User: The target is the flagellar export protein FliJ: MSDRKVKLLKNMALKEQARMPQYVQRQKSLIKEITHLDDLLVRIKKLREDARSNDVMQAHRLQTNRWYELRLIEEMQTLDNKLEFLRTELEQVTATIAQIGHKVQRVSEKAQDAQRTAKQDREAKQEHANAAPFRIKRT

The starting antibody Fv, numbered sequentially along each chain, is: VH: EVQLVQSGAEVKKPGASVKVSCKASGYSYGGFIMHWVRQAPGQGLEWIGGIVANYGETIYRRKFQGRVTMTADTSTSTVYMELSSLRSEDTAVYYCARQELLPLEYWGQGTLVTVSS VL: DVQVTQSPSSLSASVGDRVTITCRSSQSLLDPAGLVLLSWYLHKPGKAPQLLIYEVSYRASGVPDRFSGSGSGTDFTLTISSLQPEDFATYYCMQMTYPPFTFGQGTKVEIK

Predicted structure:
């Protein structure tokens, strides 16, 4: 009974651990994409700041500079929205990784306890058999 | 993913106007810039202009200035391009091309505009 | 206005060949913040153009890794490391650093 419980608990831990690789891979992919988009956002903010500080204009450039400014504002807003979406997914994936890890730890602790109990039961049975004055053979 | 569906093919006489629509569907992160690009028979791609959809601000290639008008209706996710005073050399396939995070990331299927007498 | 010129205008190649297409700009496409807005598109007859490469060297989503871009300033290159049957098309570079935005004249890649 106790040995069967140990095997079941170890198999449960292995099954739960097998869920991990896909989430870890997704987490790595999200961090890479977030890092790339954050860098792009910083460069676009610098472009907008530089454009505003160099703003002695001739009339024929005024529409081009307004288009450029609005384009940069729109690109920044779109990047901000995507970054918020990706960061939310990263939080969810990171939480799932933590939940998997915690469950593996709890099941492994239960398997260790069950293994200790099975060892104690085997030792108690052997002590009882050794203390018997003679042994009746079972047929 | 954004999908762009353009209005159907049109046949026009010289001097007329054409208005092509481009409707977006699917998942989007918000703001965008819609560009219009055309390809005349046997020619390469030609940028016509663009509109910053949420602000209505436009920029047009000089050769189209005065003949082209781009508008956006964000409530229906639709952008329009109107080209007036049509000439035979305006015969082309007209594409809408949407810039969100990447340049010209999503393209419509194209609208053939034929200008003939 | 910034012009971009592609070379060659056309080429014939076989499946498996390495293909190189160049795009030269009439002025530097590097802006003060270090952005170079040069992109590459694939266009097949009867279909919409497809974005392949943006900001010189970044592949768009779903683009196979046989496509690569490189370059700086005024000189840019699209490379297809091993041509596949679906790669026979016309390729365009486009600059979006300075309005009006301009395409190269195109490079038609044909089956030999």

Reply: All structures and outcomes here come from computation, not from experiment.

User: What happens with heavy-chain Ile59Val plus light-chain Phe101Ile?

Reply: Ile59 rests against target Trp67, while Phe101 grazes target Trp67 and Arg71. Computed binding goes down, so the start remains the running best. The design has no reliable pose, and neither swap can be blamed alone.

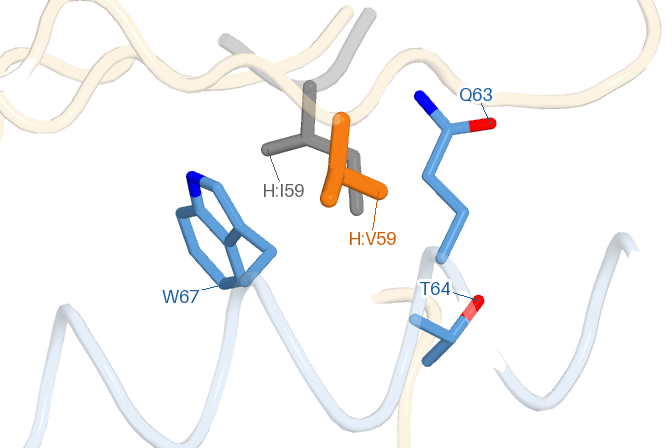
Heavy-chain Ile59Val, with the old side chain gray, the new one orange, and target Gln63, Thr64 and Trp67 blue. Dashes in these pictures mark polar contacts in a single prediction; only those that persist from model to model count as bonds in the text.

User: And heavy-chain Tyr29Arg?

Reply: Tyr29, in CDR-H1, lies against target Lys82 and Phe85, and its backbone hydrogen-bonds to target Asn81. The swap is predicted to impair binding. Arginine's placement is uncertain, but losing the aromatic packing is a plausible cause.

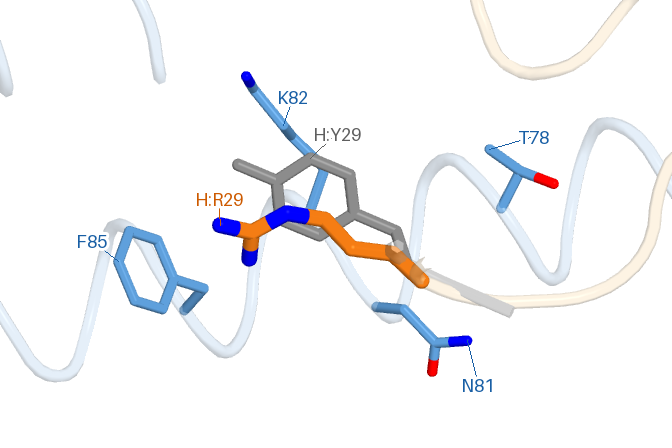
Heavy-chain Tyr29Arg with target Asn81, Lys82 and Phe85.

User: What about light-chain Tyr58Arg?

Reply: This CDR-L2 tyrosine leans on target His36. Computed binding hardly moves, and the swap is not kept. Arginine retains the contact and adds a hydrogen bond to that histidine, perhaps just making up for the lost ring.

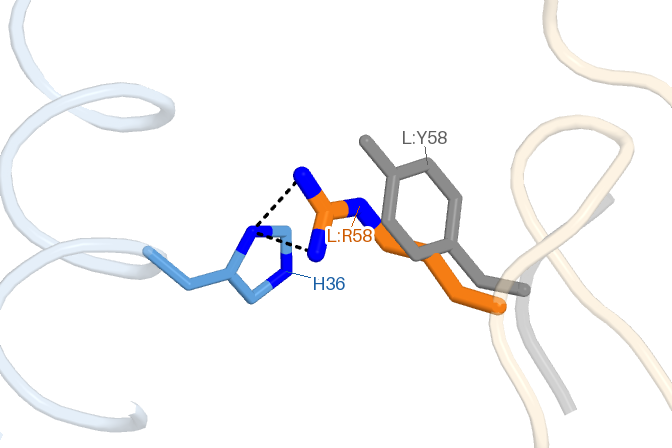
Light-chain Tyr58Arg beside target His36.

User: How about heavy-chain Gly31Ile with light-chain Ala33Tyr?

Reply: Gly31 makes a backbone hydrogen bond to target Thr78, and Ala33 touches target Leu47. The pair gives a predicted loss. No dependable pose emerges, though either larger side chain might crowd the target's helices.

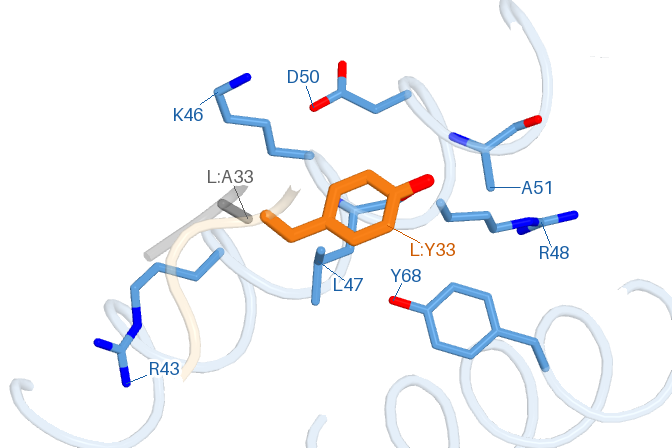
Light-chain Ala33Tyr, laid onto the earlier pose, near target Arg43, Leu47 and Asp50.

User: What does heavy-chain Gly30Asn do?

Reply: Gly30 only brushes target Asn81. Replacing it is predicted to diminish binding. The new contacts are unclear, but the loop may need a backbone shape that glycine adopts more easily.

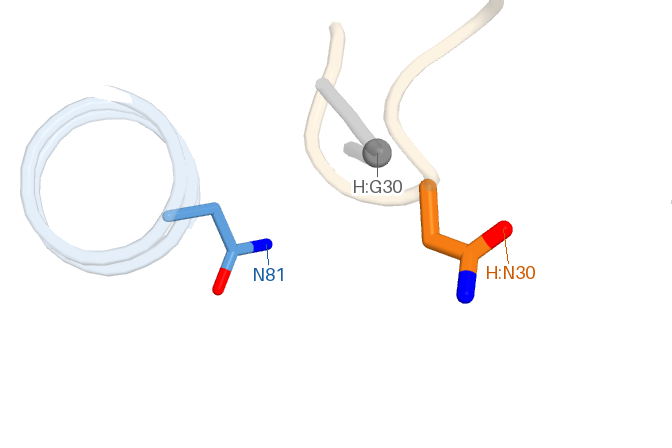
Heavy-chain Gly30Asn, laid onto the earlier pose, beside target Asn81.

User: And heavy-chain Ile59Thr?

Reply: Ile59 is the CDR-H2 residue resting on target Trp67. Computed binding stays about level, so isoleucine remains. Threonine cannot be placed reliably, but the result suggests a smaller branched side chain is tolerable.

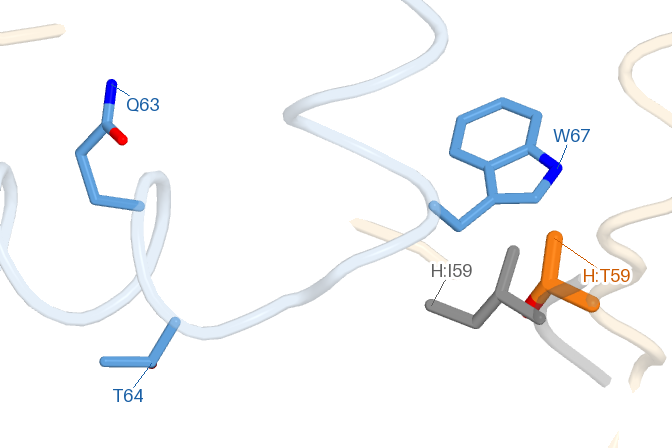
Heavy-chain Ile59Thr with target Gln63, Thr64 and Trp67.

User: What about heavy-chain Tyr29Glu?

Reply: This replaces the ring lying against target Lys82 and Phe85. Computed binding goes down, with no trustworthy pose. Since both charges lose here, the ring itself probably matters.

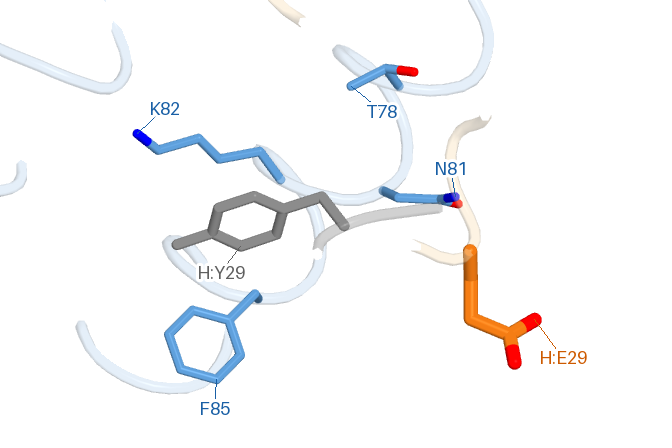
Heavy-chain Tyr29Glu, laid onto the earlier pose, near target Asn81, Lys82 and Phe85.

User: How does heavy-chain Gly31Gln fare?

Reply: Gly31 meets target Thr78 through its backbone. The swap is predicted to impair binding. The geometry is unresolved, but such a close approach may leave little room for a side chain.

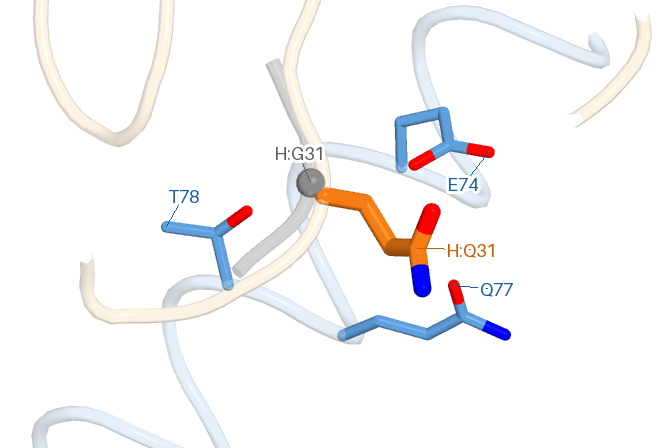
Heavy-chain Gly31Gln with target Glu74, Gln77 and Thr78.

User: What if heavy-chain Ile33Val and Asn54Tyr come together?

Reply: Ile33 sits against target Trp67 and Arg71, and Asn54 touches and hydrogen-bonds to target Glu74. Predicted binding is much the same, and neither swap is kept. Without a dependable pose, tolerance cannot be told from offsetting effects.

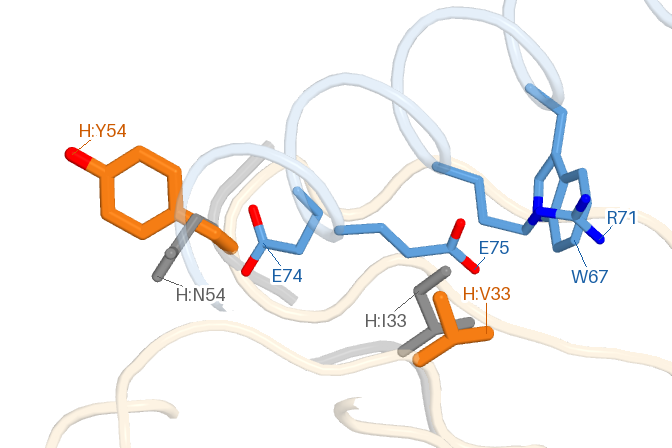
Heavy-chain Ile33Val and Asn54Tyr with target Trp67, Arg71, Glu74 and Glu75.

User: And heavy-chain Tyr27Lys?

Reply: Tyr27 skims target Phe85. Computed binding is essentially unchanged, leaving the start as the running best. Lysine finds no lasting partner, while heavy-chain His35 gains contact with target Trp67. Position 27 seems peripheral.

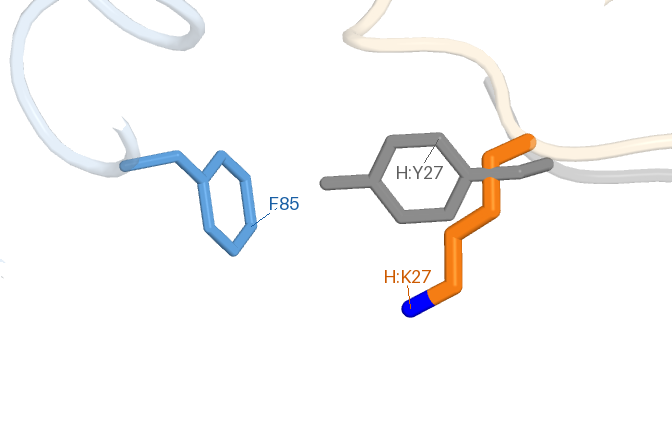
Heavy-chain Tyr27Lys near target Phe85.

User: What about heavy-chain Gln99Glu with light-chain Asp31Asn?

Reply: Gln99, in CDR-H3, hydrogen-bonds to target Glu75, and Asp31, in CDR-L1, touches target Leu47. Computed binding goes up, and this design becomes the running best.

Glu99 forms a salt bridge with target Arg71, despite sitting near the like charge of target Glu75, and Asn31 keeps the leucine contact. Heavy-chain His35 and the Gly50 backbone engage target Trp67, and the heavy-chain Gly31 backbone bonds to target Glu74, while light-chain Leu35 leaves target Leu47. The salt bridge may help, but the swaps' contributions cannot be separated.

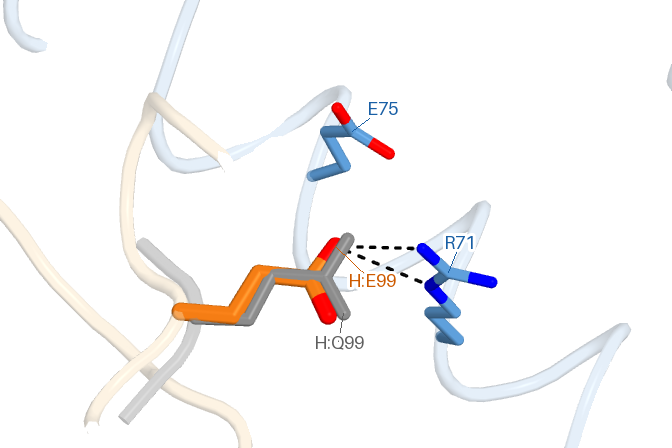
Heavy-chain Gln99Glu with target Arg71 and Glu75.

User: What does heavy-chain Gly50Phe do?

Reply: In the running best, Gly50's backbone hydrogen-bonds to target Trp67. The predicted loss is large, so glycine stays. There is no reliable pose, but a phenyl ring plausibly takes space the tryptophan needs.

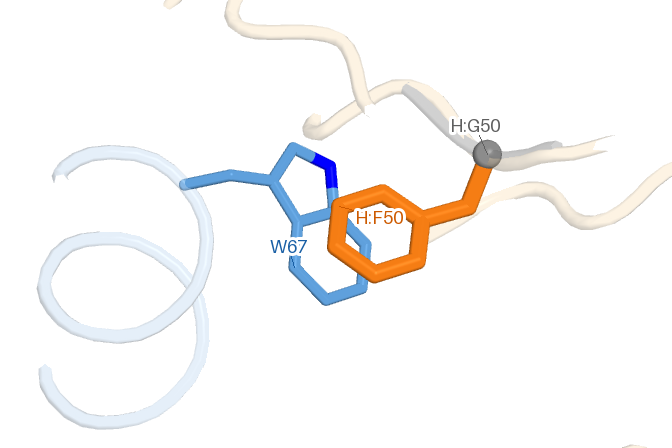
Heavy-chain Gly50Phe, laid onto the earlier pose, beside target Trp67.

User: How about light-chain Leu30Glu and Tyr58Arg together?

Reply: Leu30 has no persistent target contact, and Tyr58 rests on target His36. The pair is predicted to boost binding and joins the running best. Arg58 keeps the histidine contact and adds a hydrogen bond, Glu30 has no steady partner, and heavy-chain Gly31 loses its bond to target Glu74. Tyr58Arg alone is neutral in the starting design, so Glu30 or the changed background may matter.

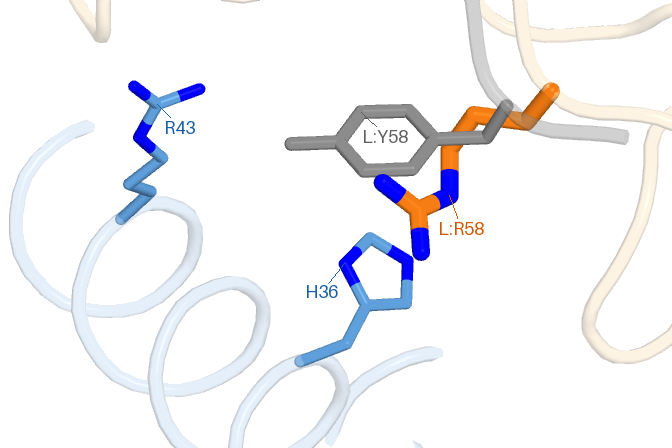
Light-chain Tyr58Arg with target His36 and Arg43.

User: And heavy-chain Glu105Ala?

Reply: This CDR-H3 glutamate makes no consistent contact with FliJ. Computed binding goes up sharply, giving a new running best.

Alanine makes none either, but other contacts shift. The heavy-chain Phe32 backbone bonds to target Glu74, heavy-chain Ile33 trades target Trp67 for Glu74 and Glu75, and heavy-chain Glu57 loses a backbone bond to target Trp67. The effect looks indirect: removing the charge may let the loops settle differently or ease repulsion from the target's glutamates.

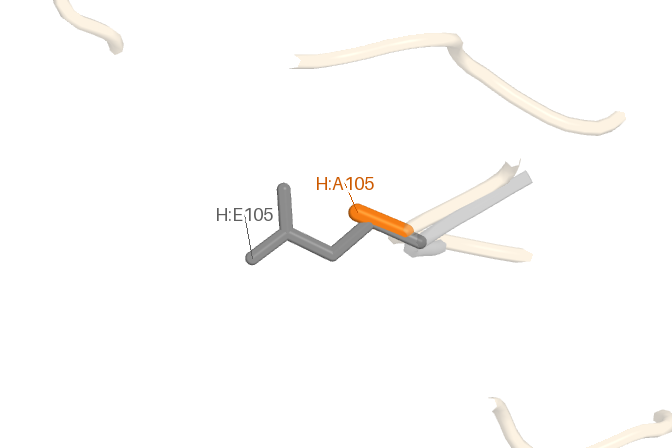
Heavy-chain Glu105Ala, with no target residue close enough to draw.

User: What happens on reverting with light-chain Arg58Tyr?

Reply: Arg58 touches and hydrogen-bonds to target His36. Predicted binding holds steady, so arginine stays. Tyrosine now makes the same interactions, and a backbone bond to target Arg43 passes from light-chain Ala33 to Gly34. This hints that the earlier paired gain owes more to light-chain Leu30Glu, though contacts do not explain how.

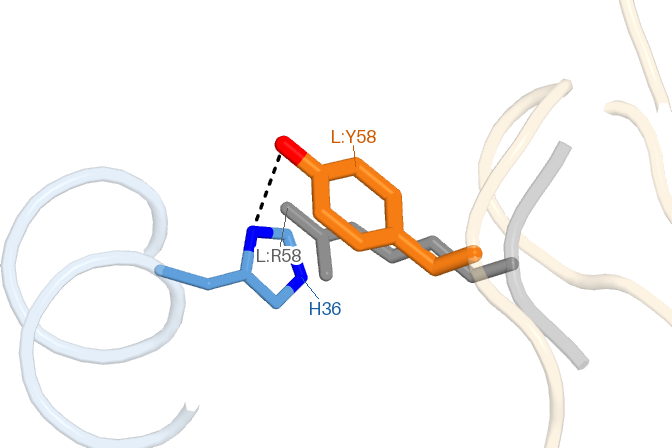
Light-chain Arg58Tyr beside target His36.

User: What about heavy-chain Tyr55Val with light-chain Arg58Met?

Reply: Tyr55 lies against target Leu70 and Glu74, and Arg58 bonds to target His36. Computed binding barely changes, and neither swap is kept. Valine retains only the leucine contact, while methionine touches the histidine without a hydrogen bond. Simple packing may suffice at both sites.

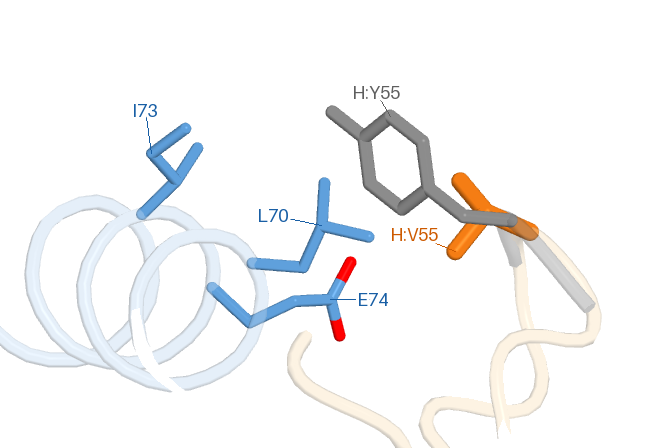
Heavy-chain Tyr55Val with target Leu70, Ile73 and Glu74.

User: And heavy-chain Phe32Arg with light-chain Tyr98Phe?

Reply: Phe32's backbone bonds to target Glu74, while Tyr98 has no stable target partner. There is no clear predicted gain or loss, so the running best stands. Arg32 only grazes target Glu74, Phe98 brushes target Arg61, and light-chain Thr97 loses its backbone bond to target Tyr68. Those backbone bonds may contribute little.

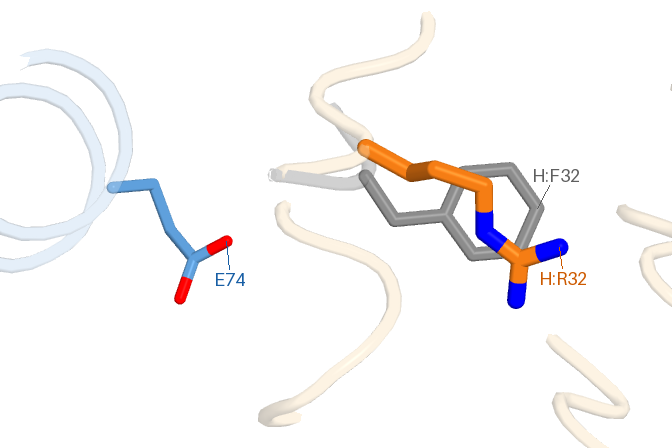
Heavy-chain Phe32Arg beside target Glu74.

User: Which design is best overall?

Reply: It carries heavy-chain Gln99Glu and Glu105Ala with light-chain Leu30Glu, Asp31Asn and Tyr58Arg. Its computed binding is far above the start's, and its interface is modelled with moderate confidence.

Its sequence is: VH: EVQLVQSGAEVKKPGASVKVSCKASGYSYGGFIMHWVRQAPGQGLEWIGGIVANYGETIYRRKFQGRVTMTADTSTSTVYMELSSLRSEDTAVYYCAREELLPLAYWGQGTLVTVSS VL: DVQVTQSPSSLSASVGDRVTITCRSSQSLENPAGLVLLSWYLHKPGKAPQLLIYEVSRRASGVPDRFSGSGSGTDFTLTISSLQPEDFATYYCMQMTYPPFTFGQGTKVEIK

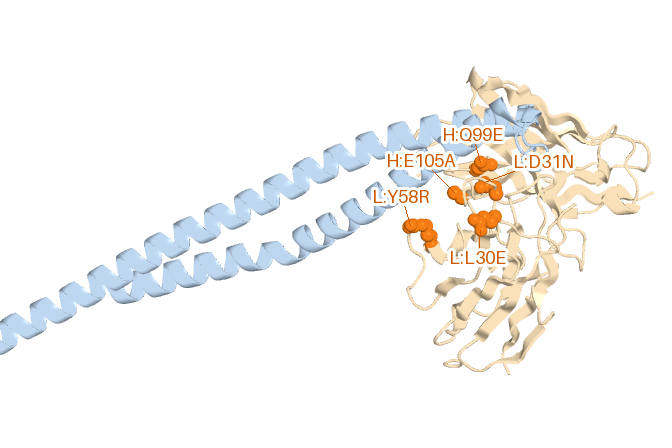
The final complex, with FliJ pale blue, the antibody pale orange and the changed side chains as orange spheres.

User: What does this target want from a binder?

Reply: The predictions favor a heavy chain that follows FliJ's helix from Arg66 to Phe85. Aromatic Tyr29 covers target Lys82 and Phe85, Leu101 meets target Thr78 and Leu79, and hydrophobic Val52 and Ile59 flank target Trp67. Acidic Glu57 and Glu99 pair with target Arg66 and Arg71, respectively.

On the light chain, Asn31 and small Ala33 meet target Leu47, and aromatic Phe101 lies against target Trp67, Tyr68 and Arg71. Position 58 appears to accept tyrosine, arginine or methionine against target His36.

Away from direct contact, the predictions favor alanine over glutamate at heavy-chain 105 and, less certainly, glutamate at light-chain 30. They disfavor charged replacements for heavy-chain Tyr29 and added bulk at heavy-chain Gly30, Gly31 and especially Gly50.